Engineer: The target is an ERCC4 domain-containing protein from a Cytophagia bacterium, possibly just one domain of it.

Target sequence: MENLHKTYHDKSGQLELSVFLKPDYLIVSYKDLSSILPEDYLEFNTQVGNEMFENKIGRLLLDISKMQGFGLSLRAAGVNNLDRLMIQRAPFFVLAIIKGPNLFENLATQTALKMALPLSKKFLAGEMFDSNEVGRKKALDWLLGFPVPSEFK

Starting minibinder, 68 residues: SNFPRPVRERMYQASFLVVLAALREGIPVSDREAAELVEAVYRDHRGRISVADATREAIRRLRALRAQ

Predicted starting complex, target first:
């Protein structure tokens, strides 16, 4: 059985972090972000980075399957936070994303992975997966099985 | 009047990238303002410009507007 170590929520409950150890990974889930204040979003992402640093975790599953209300500015902040608060602080970074329901949101997410990729050598890979049962299993298997180069061990 | 869906998708991608670049450079921009700059770039190129090139041009225009 996977060991759930911790959970965190933002004040609204729309942003959720679950920390797993043995095997080590994080799940972040986004729901309705239409009323999320930028400061609260930053605070949540800071907590994600703290867990990656403190527990030496580099594997993140981002579930945006129920996400809504994620505007361009908040999304841009999210990509910047991922770079500055998570990748910079993690031992390495592998990202699996469970697709959202909206075509344009998925396009923005894919754009971030392909065209806004950080220059850090610690960013090893990012991939998107379908939100159905098969896609979710593939995402977790891919995330946990992704080979980490020896220099990061 | 309106661009075809594939062009509108590229415009949305470029708008996101403009907001991201502006954030990283410390340049204020709203979602509406970014979308308007990208739309102007796509109109000037008759819908025939890559996401990357449109982003660079839109950012260049944003920098010029803020330098006034």
């Amino acid at each position: 059985m996977e060991n759930l170590h911790k959970t965190y929520h933002d004040k609204s409950g729309q942003l959720e972090l679950s920390v797993f150890l043995k095997p080590d990974y994080l799940i972040v889930s986004y729901k309705d972000l239409s009323s999320i204040l930028p400061e609260d979003y930053l605070e949540f992402n800071t907590q994600v980075g703290n867990e990656m640093f403190e527990n030496k975790i580099g594997r993140l599953l981002l579930d945006i399957s129920k996400m809504q209300g994620f505007g361009l500015s908040l999304r841009a902040a999210g990509v910047n936070n991922l770079d500055r608060l998570m990748i910079q602080r993690a031992p390495f970074f592998v990202l699996a994303i469970i697709k959202g329901p909206n075509l344009f949101e998925n396009l923005a997410t894919q754009t971030a992975l392909k065209m806004a990729l950080p220059l850090s050598k610690k960013f090893l890979a990012g991939e998107m997966f379908d939100s159905n049962e098969v896609g979710r299993k593939k995402a977790l298997d891919w995330l946990l099985g992704f080979p980490v180069p020896s220099e990061f061990k | 009047s309106n661009f075809p869906r594939p062009v509108r998708e590229r415009m949305y991608q470029a708008s996101f990238l403009v907001v991201l670049a502006a954030l990283r450079e410390g340049i204020p921009v709203s979602d509406r303002e970014a979308a308007e700059l990208v739309e102007a770039v796509y109109r000037d190129h008759r819908g025939r410009i890559s996401v990357a090139d449109a982003t660079r041009e839109a950012i260049r225009r944003l920098r010029a507007l803020r330098a006034q």

Where is the site?

Analyst: It is a mostly helical, largely hydrophobic surface spanning target residues Phe70 to Asn80 and Leu103 to Met115. Residues we name from 70 upward are the target's, and lower numbers are the binder's. Helix 1 of the binder supplies most contacts, joined by Asp31 on helix 2. All structures here are computed, as is every verdict on whether binding rises, falls or holds. Each design is compared with the template, the best one so far.

Engineer: What happens with L20S and R24N in helix 1, plus V51R in helix 3?

Analyst: The design underperforms badly in silico, with no reliable docking arrangement. Leu20 originally rests against the target's Ala76 and Val79, Arg24 skims the surface, and Val51 makes no lasting contact. Small, polar serine may forfeit hydrophobic packing, but the changes cannot be judged separately.

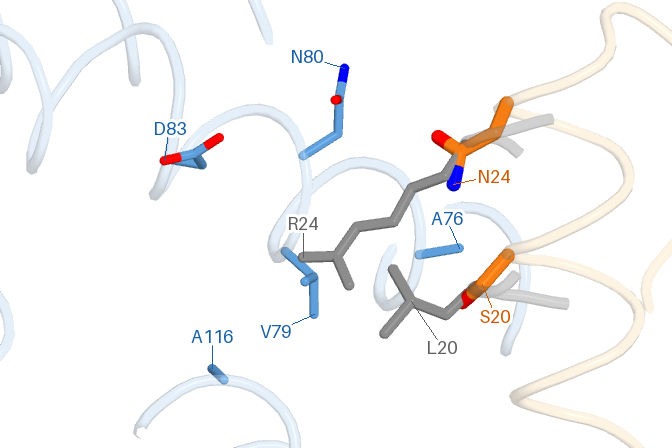
L20S and R24N near target Ala76, Val79 and Asn80, with old side chains gray, new ones orange and target residues blue. In every panel, a dashed line is a polar contact in that particular model; the text counts only contacts that most of the models share.

Engineer: And Y12V, in helix 1?

Analyst: The score is about level, so the template stays. Tyr12 lies against the target's Leu72, Phe104 and Ala108, while valine reaches only Phe104. Binder Val19 also loses Ala76. The contacts don't explain why this costs so little.

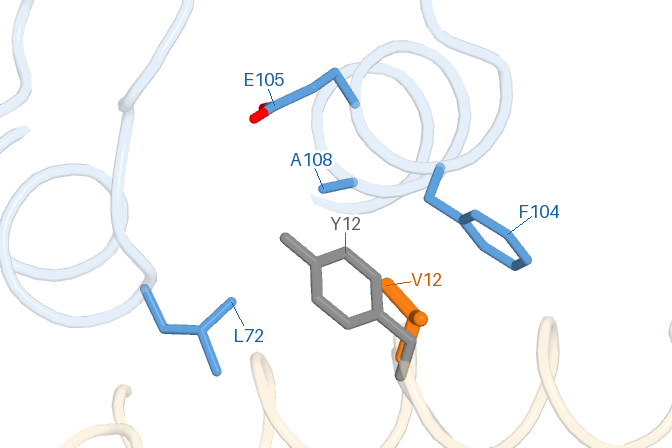
Y12V with target Leu72, Phe104 and Ala108.

Engineer: What about Y12T?

Analyst: It is predicted to diminish binding sharply, and the model cannot place the binder with confidence. Threonine is about valine's size but carries a hydroxyl, which suggests that polarity close to the backbone suits this greasy patch poorly.

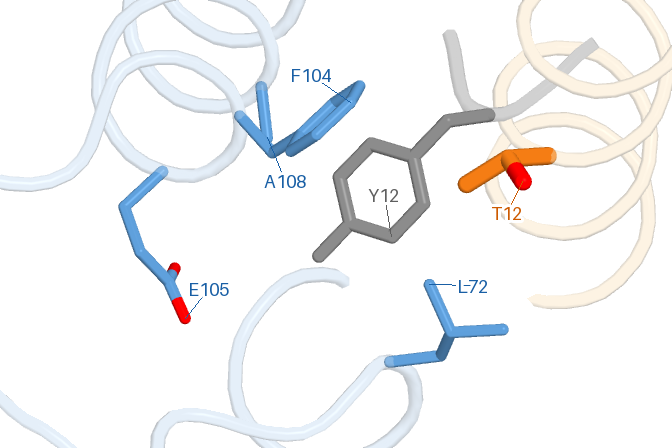
Y12T beside target Leu72, Phe104 and Ala108.

Engineer: How does V29F do, in the loop after helix 1?

Analyst: The modelled interface deteriorates severely, leaving no trustworthy complex. Val29 only grazes the target's Ser73, so there is little contact to lose. Perhaps the ring is too bulky for the loop.

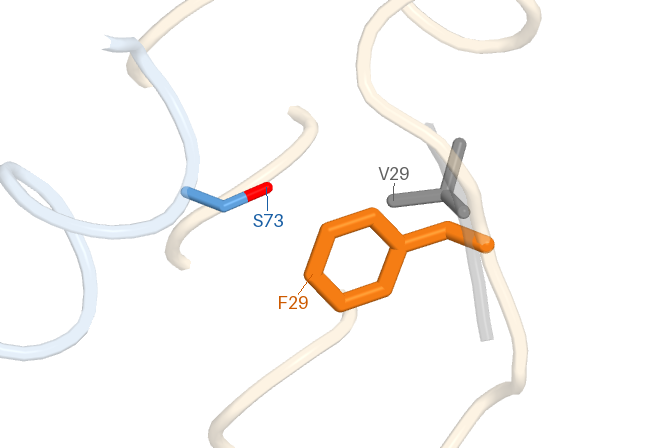
V29F near target Ser73.

Engineer: R24Y, near the end of helix 1?

Analyst: It is far inferior by the score, and its placement is uncertain. Arg24 brushes the target's Val79, Asn80, Asp83 and Ala116. A flexible, positive side chain may suit the neighborhood of Asp83 better than a rigid ring.

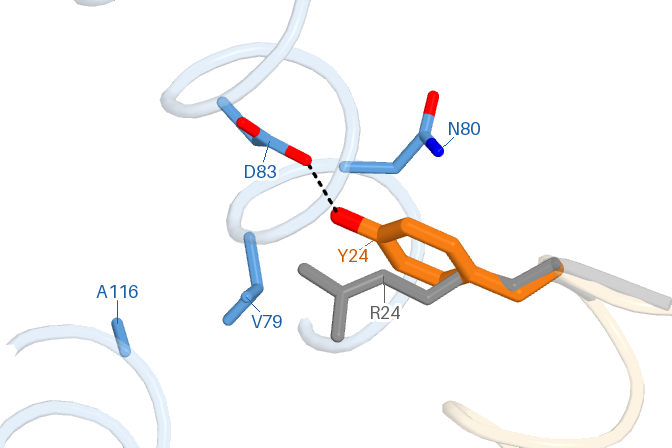
R24Y with target Val79, Asn80, Asp83 and Ala116.

Engineer: What does R32D do in helix 2?

Analyst: Predicted binding is essentially unchanged, and Arg32 stays. Neither side chain engages the target consistently, which probably explains why reversing the charge matters so little.

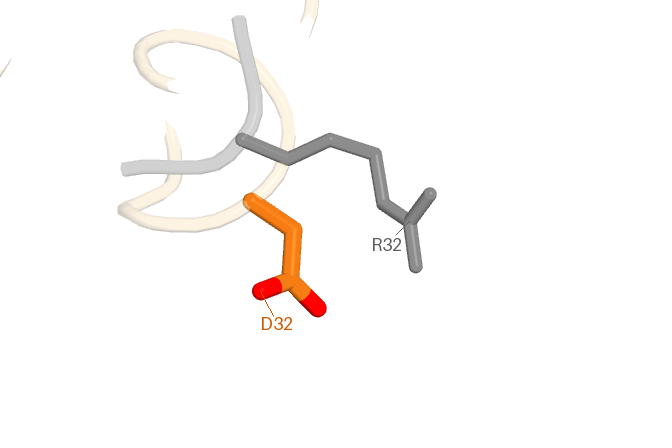
R32D, with no target residue near enough to draw.

Engineer: And L23M, D31H and A52N together, one in each helix?

Analyst: They underperform heavily in silico, giving no dependable binding mode. In the template, Leu23 covers the target's Ala76, Ala77 and Asn80, and Ala52 just reaches Met115. Asp31 hydrogen-bonds to the backbone of Leu72 and Ser73, and to the Ser73 side chain. Histidine would struggle to copy that carboxylate's bonds, so it is a suspect, though not an isolated cause.

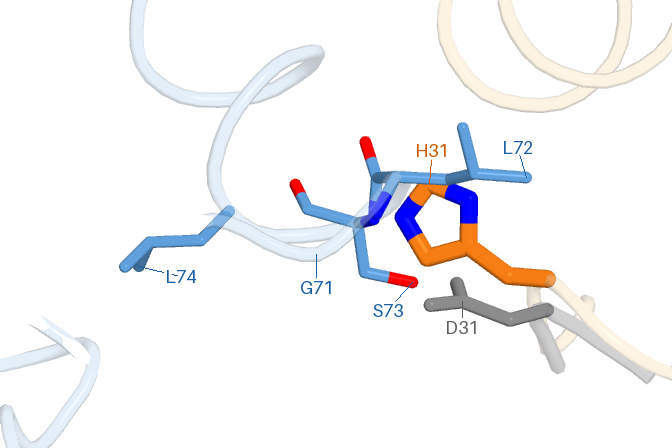
D31H near target Gly71, Leu72 and Ser73, with the variant overlaid on the earlier design's pose.

Engineer: How does Y12W fare?

Analyst: The modelled interface holds roughly steady. Tryptophan keeps tyrosine's partners and adds the target's Arg75, while binder Leu20 picks up Ala116. The extra contact brings no clear advantage, so Tyr12 remains.

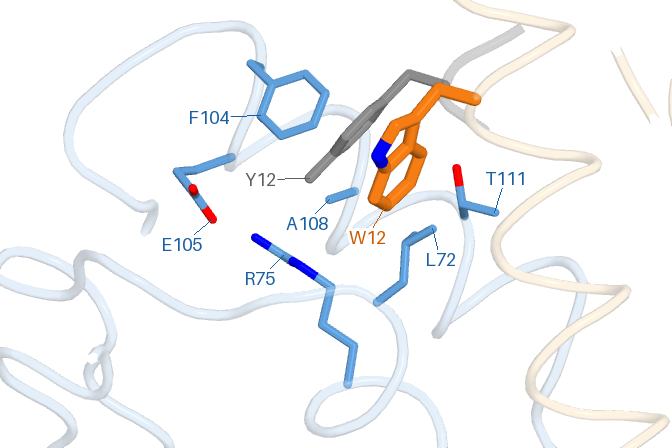
Y12W among target Leu72, Arg75, Phe104 and Ala108.

Engineer: What about R24H?

Analyst: It is predicted to diminish binding. Histidine lightly touches the target's Asn80 and Arg84, giving up arginine's loose contact with Val79, Asp83 and Ala116. Binder Glu9 also loses Phe104. As with tyrosine, arginine's reach or charge may be missed.

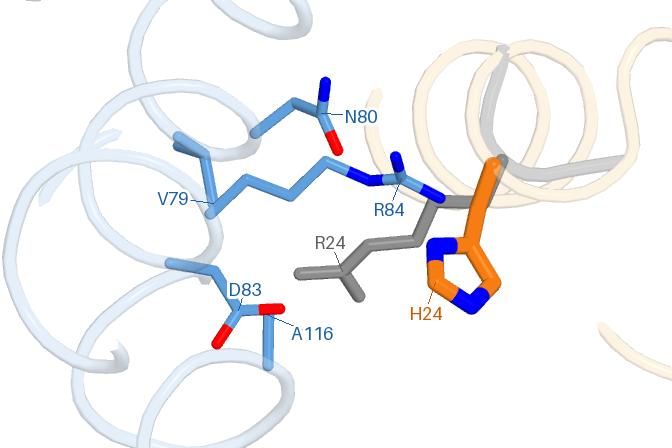
R24H with target Asn80, Asp83 and Arg84.

Engineer: And V29I in the loop?

Analyst: It performs about equally in silico and is not kept. Isoleucine grazes the target's Ser73 just as valine does. The loop apparently has room for an extra carbon, though not for phenylalanine.

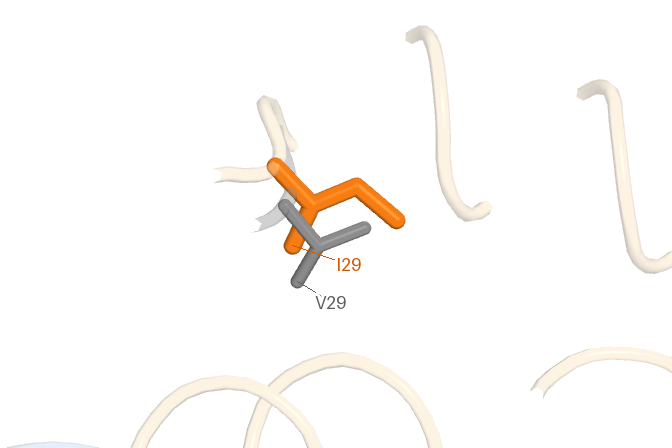
V29I, with no target residue within drawing range.

Engineer: What does S15Y do in helix 1?

Analyst: It is inferior by the score, with no convincing docked structure. Ser15 sits at the fringe of the target's Leu72, and a ring there may crowd the interface or the binder's own fold.

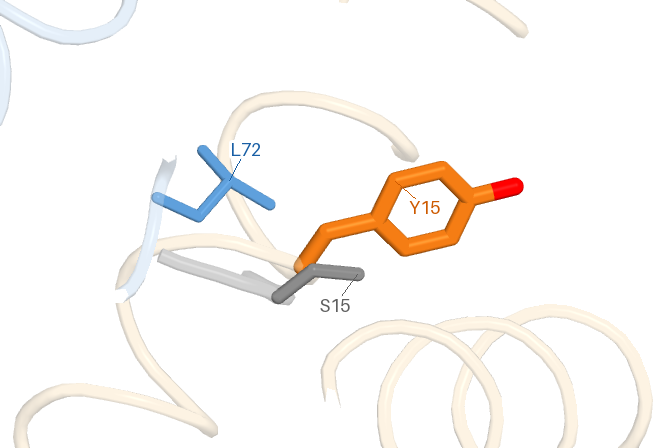
S15Y next to target Leu72.

Engineer: How about S15A and V19T, with A35T in helix 2?

Analyst: Predicted binding barely moves, and the template stands. Ala15 skims the target's Leu72 as serine does. Thr19 keeps Leu72 but drops valine's contacts with Ser73 and Ala76, while Thr35 newly brushes Leu72. Small gains and losses could be cancelling.

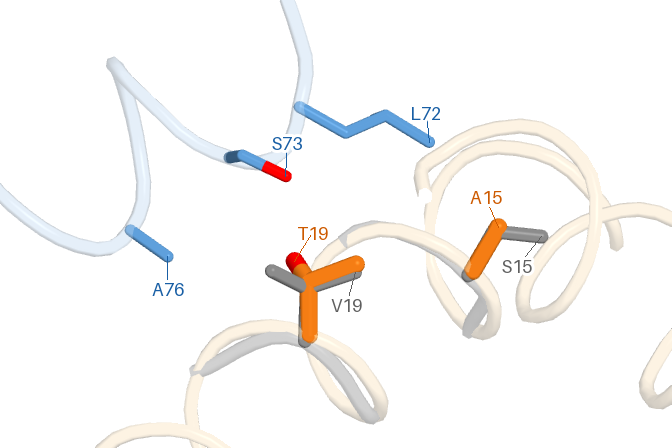
V19T and S15A with target Leu72, Ser73 and Ala76.

Engineer: And E9M, early in helix 1?

Analyst: It is predicted to boost binding and becomes the template. Glu9 lies against the target's Phe104 and Leu107. Methionine keeps both and adds Leu103, although binder Val19 loses Ala76. Replacing a charge with a flexible, nonpolar chain plausibly suits this hydrophobic cluster.

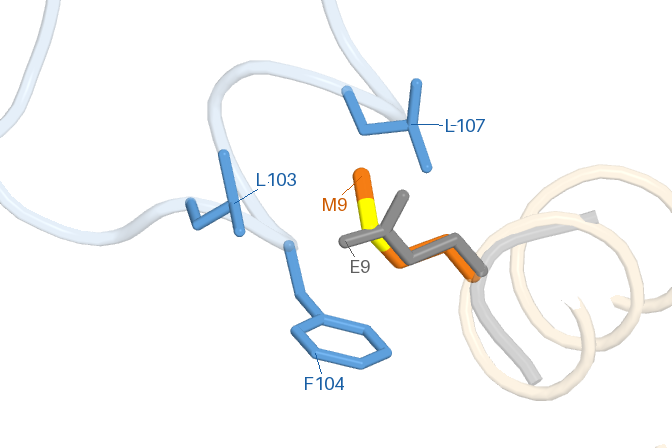
E9M with target Leu103, Phe104 and Leu107.

Engineer: What comes of L20M, V29T and R43E, the last in helix 2?

Analyst: The modelled interface improves, and all three carry forward. Met20 retains leucine's contacts with the target's Ala76 and Val79 and extends to Met115. Positions 29 and 43 have no persistent target contact before or after. Methionine is the natural candidate, but this design alone cannot assign credit.

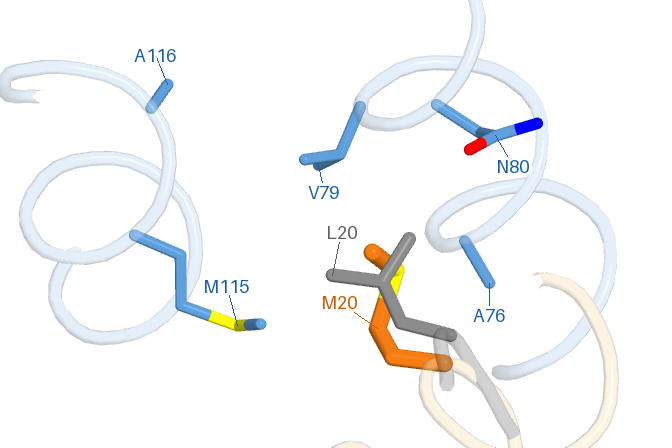
L20M with target Ala76, Val79 and Met115.

Engineer: What if M20L is applied alone?

Analyst: The design is far inferior by the score, so Met20 stays. Leucine loses the target's Met115. Elsewhere, binder Arg8 loses Phe104 and Tyr12 loses Ala108, though Phe16 gains Val79 and Val19 regains Ala76. With Thr29 and Glu43 held fixed, this shows that methionine matters here, probably through its longer reach.

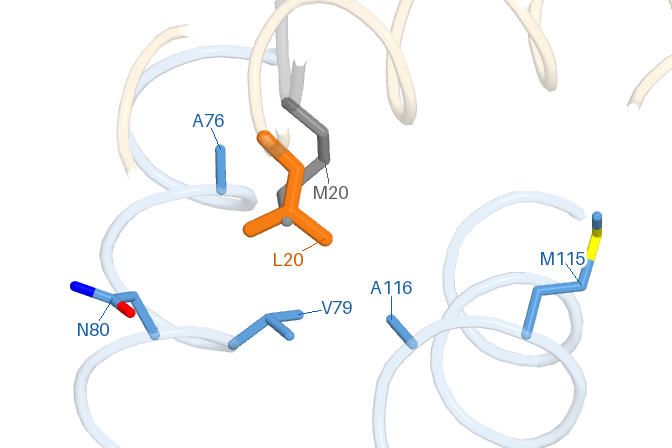
M20L beside target Ala76, Val79 and Met115.

Engineer: And Y12W on the current template?

Analyst: This time it underperforms drastically in silico. Tyr12's contacts with the target's Leu72, Phe104 and Ala108 give way to an unresolved placement. The same change is neutral in the starting design, so the intervening changes may leave less room for tryptophan, but the contacts don't establish that.

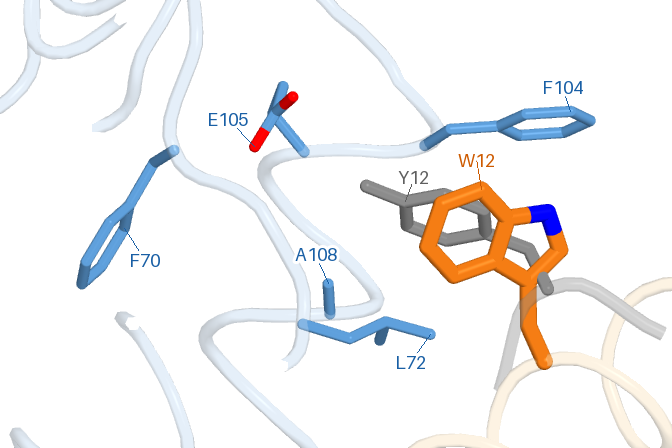
Y12W with target Phe70, Leu72, Phe104 and Ala108.

Engineer: What about S15W?

Analyst: The modelled interface deteriorates greatly, and no credible complex emerges. Tryptophan replaces a serine that scarcely meets the target's Leu72. Taken with the tyrosine and alanine designs, this suggests a space fit for small side chains.

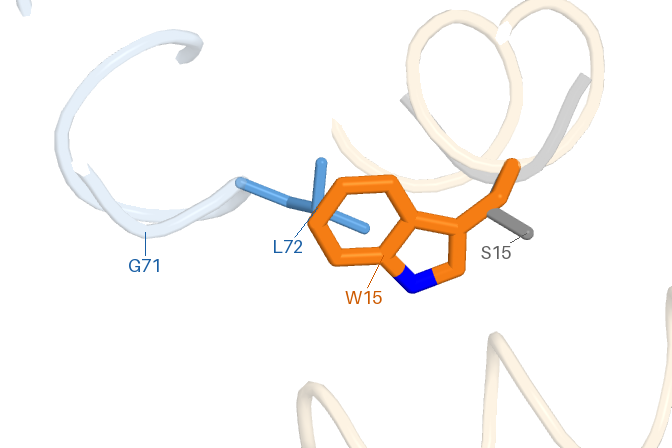
S15W near target Gly71 and Leu72, with the variant superimposed on the earlier design's pose.

Engineer: How does A35I do in helix 2?

Analyst: It outperforms the template in silico and replaces it. Ala35 makes no sustained contact, whereas isoleucine settles against the target's Leu72. The larger nonpolar side chain seems to close a gap that threonine only begins to span.

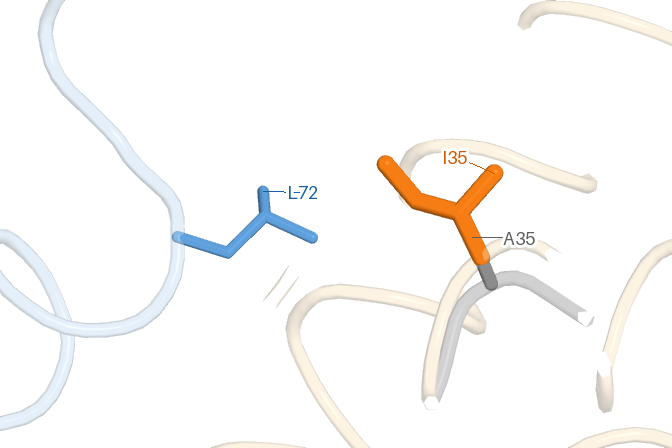
A35I with target Leu72.

Engineer: And M9E?

Analyst: Predicted binding diminishes steeply, so Met9 stays. Glutamate loses the target's Leu103, and binder Arg5 loses Phe104. Binder Phe16 gains Leu72, Met20 gains Asn80 and Arg24 hydrogen-bonds to Asn80, but these do not compensate. Again, the cluster appears to prefer a nonpolar partner.

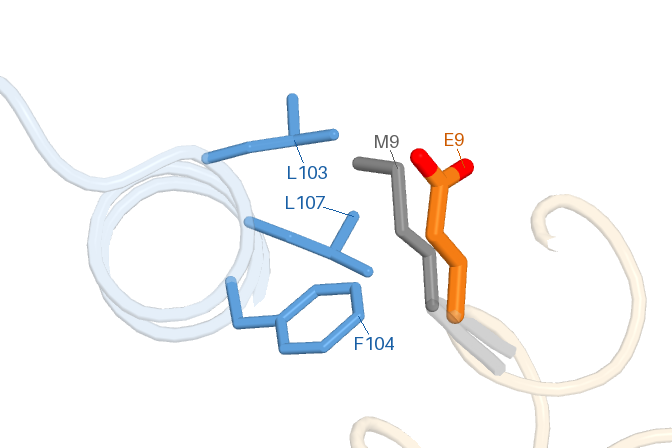
M9E beside target Leu103, Phe104 and Leu107.

Engineer: Which design is best overall?

Analyst: The one combining E9M, L20M, V29T, A35I and R43E. It is far superior to the start by the score, with a confidently predicted interface.

Final sequence: SNFPRPVRMRMYQASFLVVMAALREGIPTSDREAIELVEAVYEDHRGRISVADATREAIRRLRALRAQ

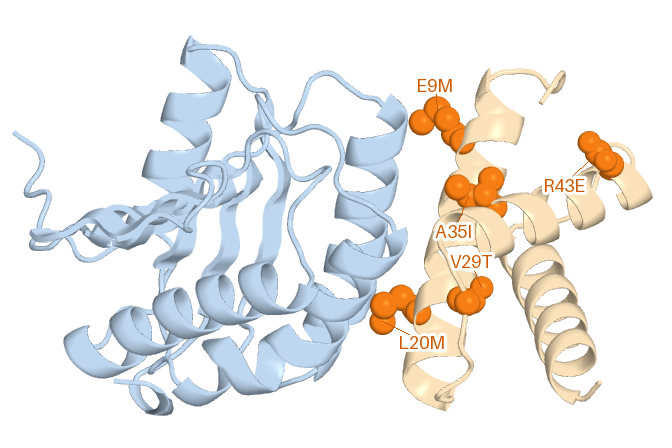
The final complex, with the target pale blue, the binder pale orange and side chains that differ from the start as orange spheres.

Engineer: So what does this target want from a binder?

Analyst: The predictions favor nonpolar side chains with enough reach: Met9 against the target's Leu103, Phe104 and Leu107, Met20 across Ala76, Val79 and Met115, and Ile35 on Leu72. Tyr12 is the dependable choice between Leu72, Phe104 and Ala108.

Binder Phe16, Leu17, Val19 and Leu23 complete the hydrophobic face, with Arg5 and Arg8 leaning on Phe104. Gln13 hydrogen-bonds to the target's Thr111, and Asp31 to Leu72 and Ser73. The case for these rests mainly on their modelled contacts, since none is changed alone.

The predictions also favor a small residue at binder position 15, arginine at 24 and modest size at 29. They argue against aromatic rings at those three positions, against glutamate at 9 and leucine at 20, and against threonine at 12, where tryptophan is also risky.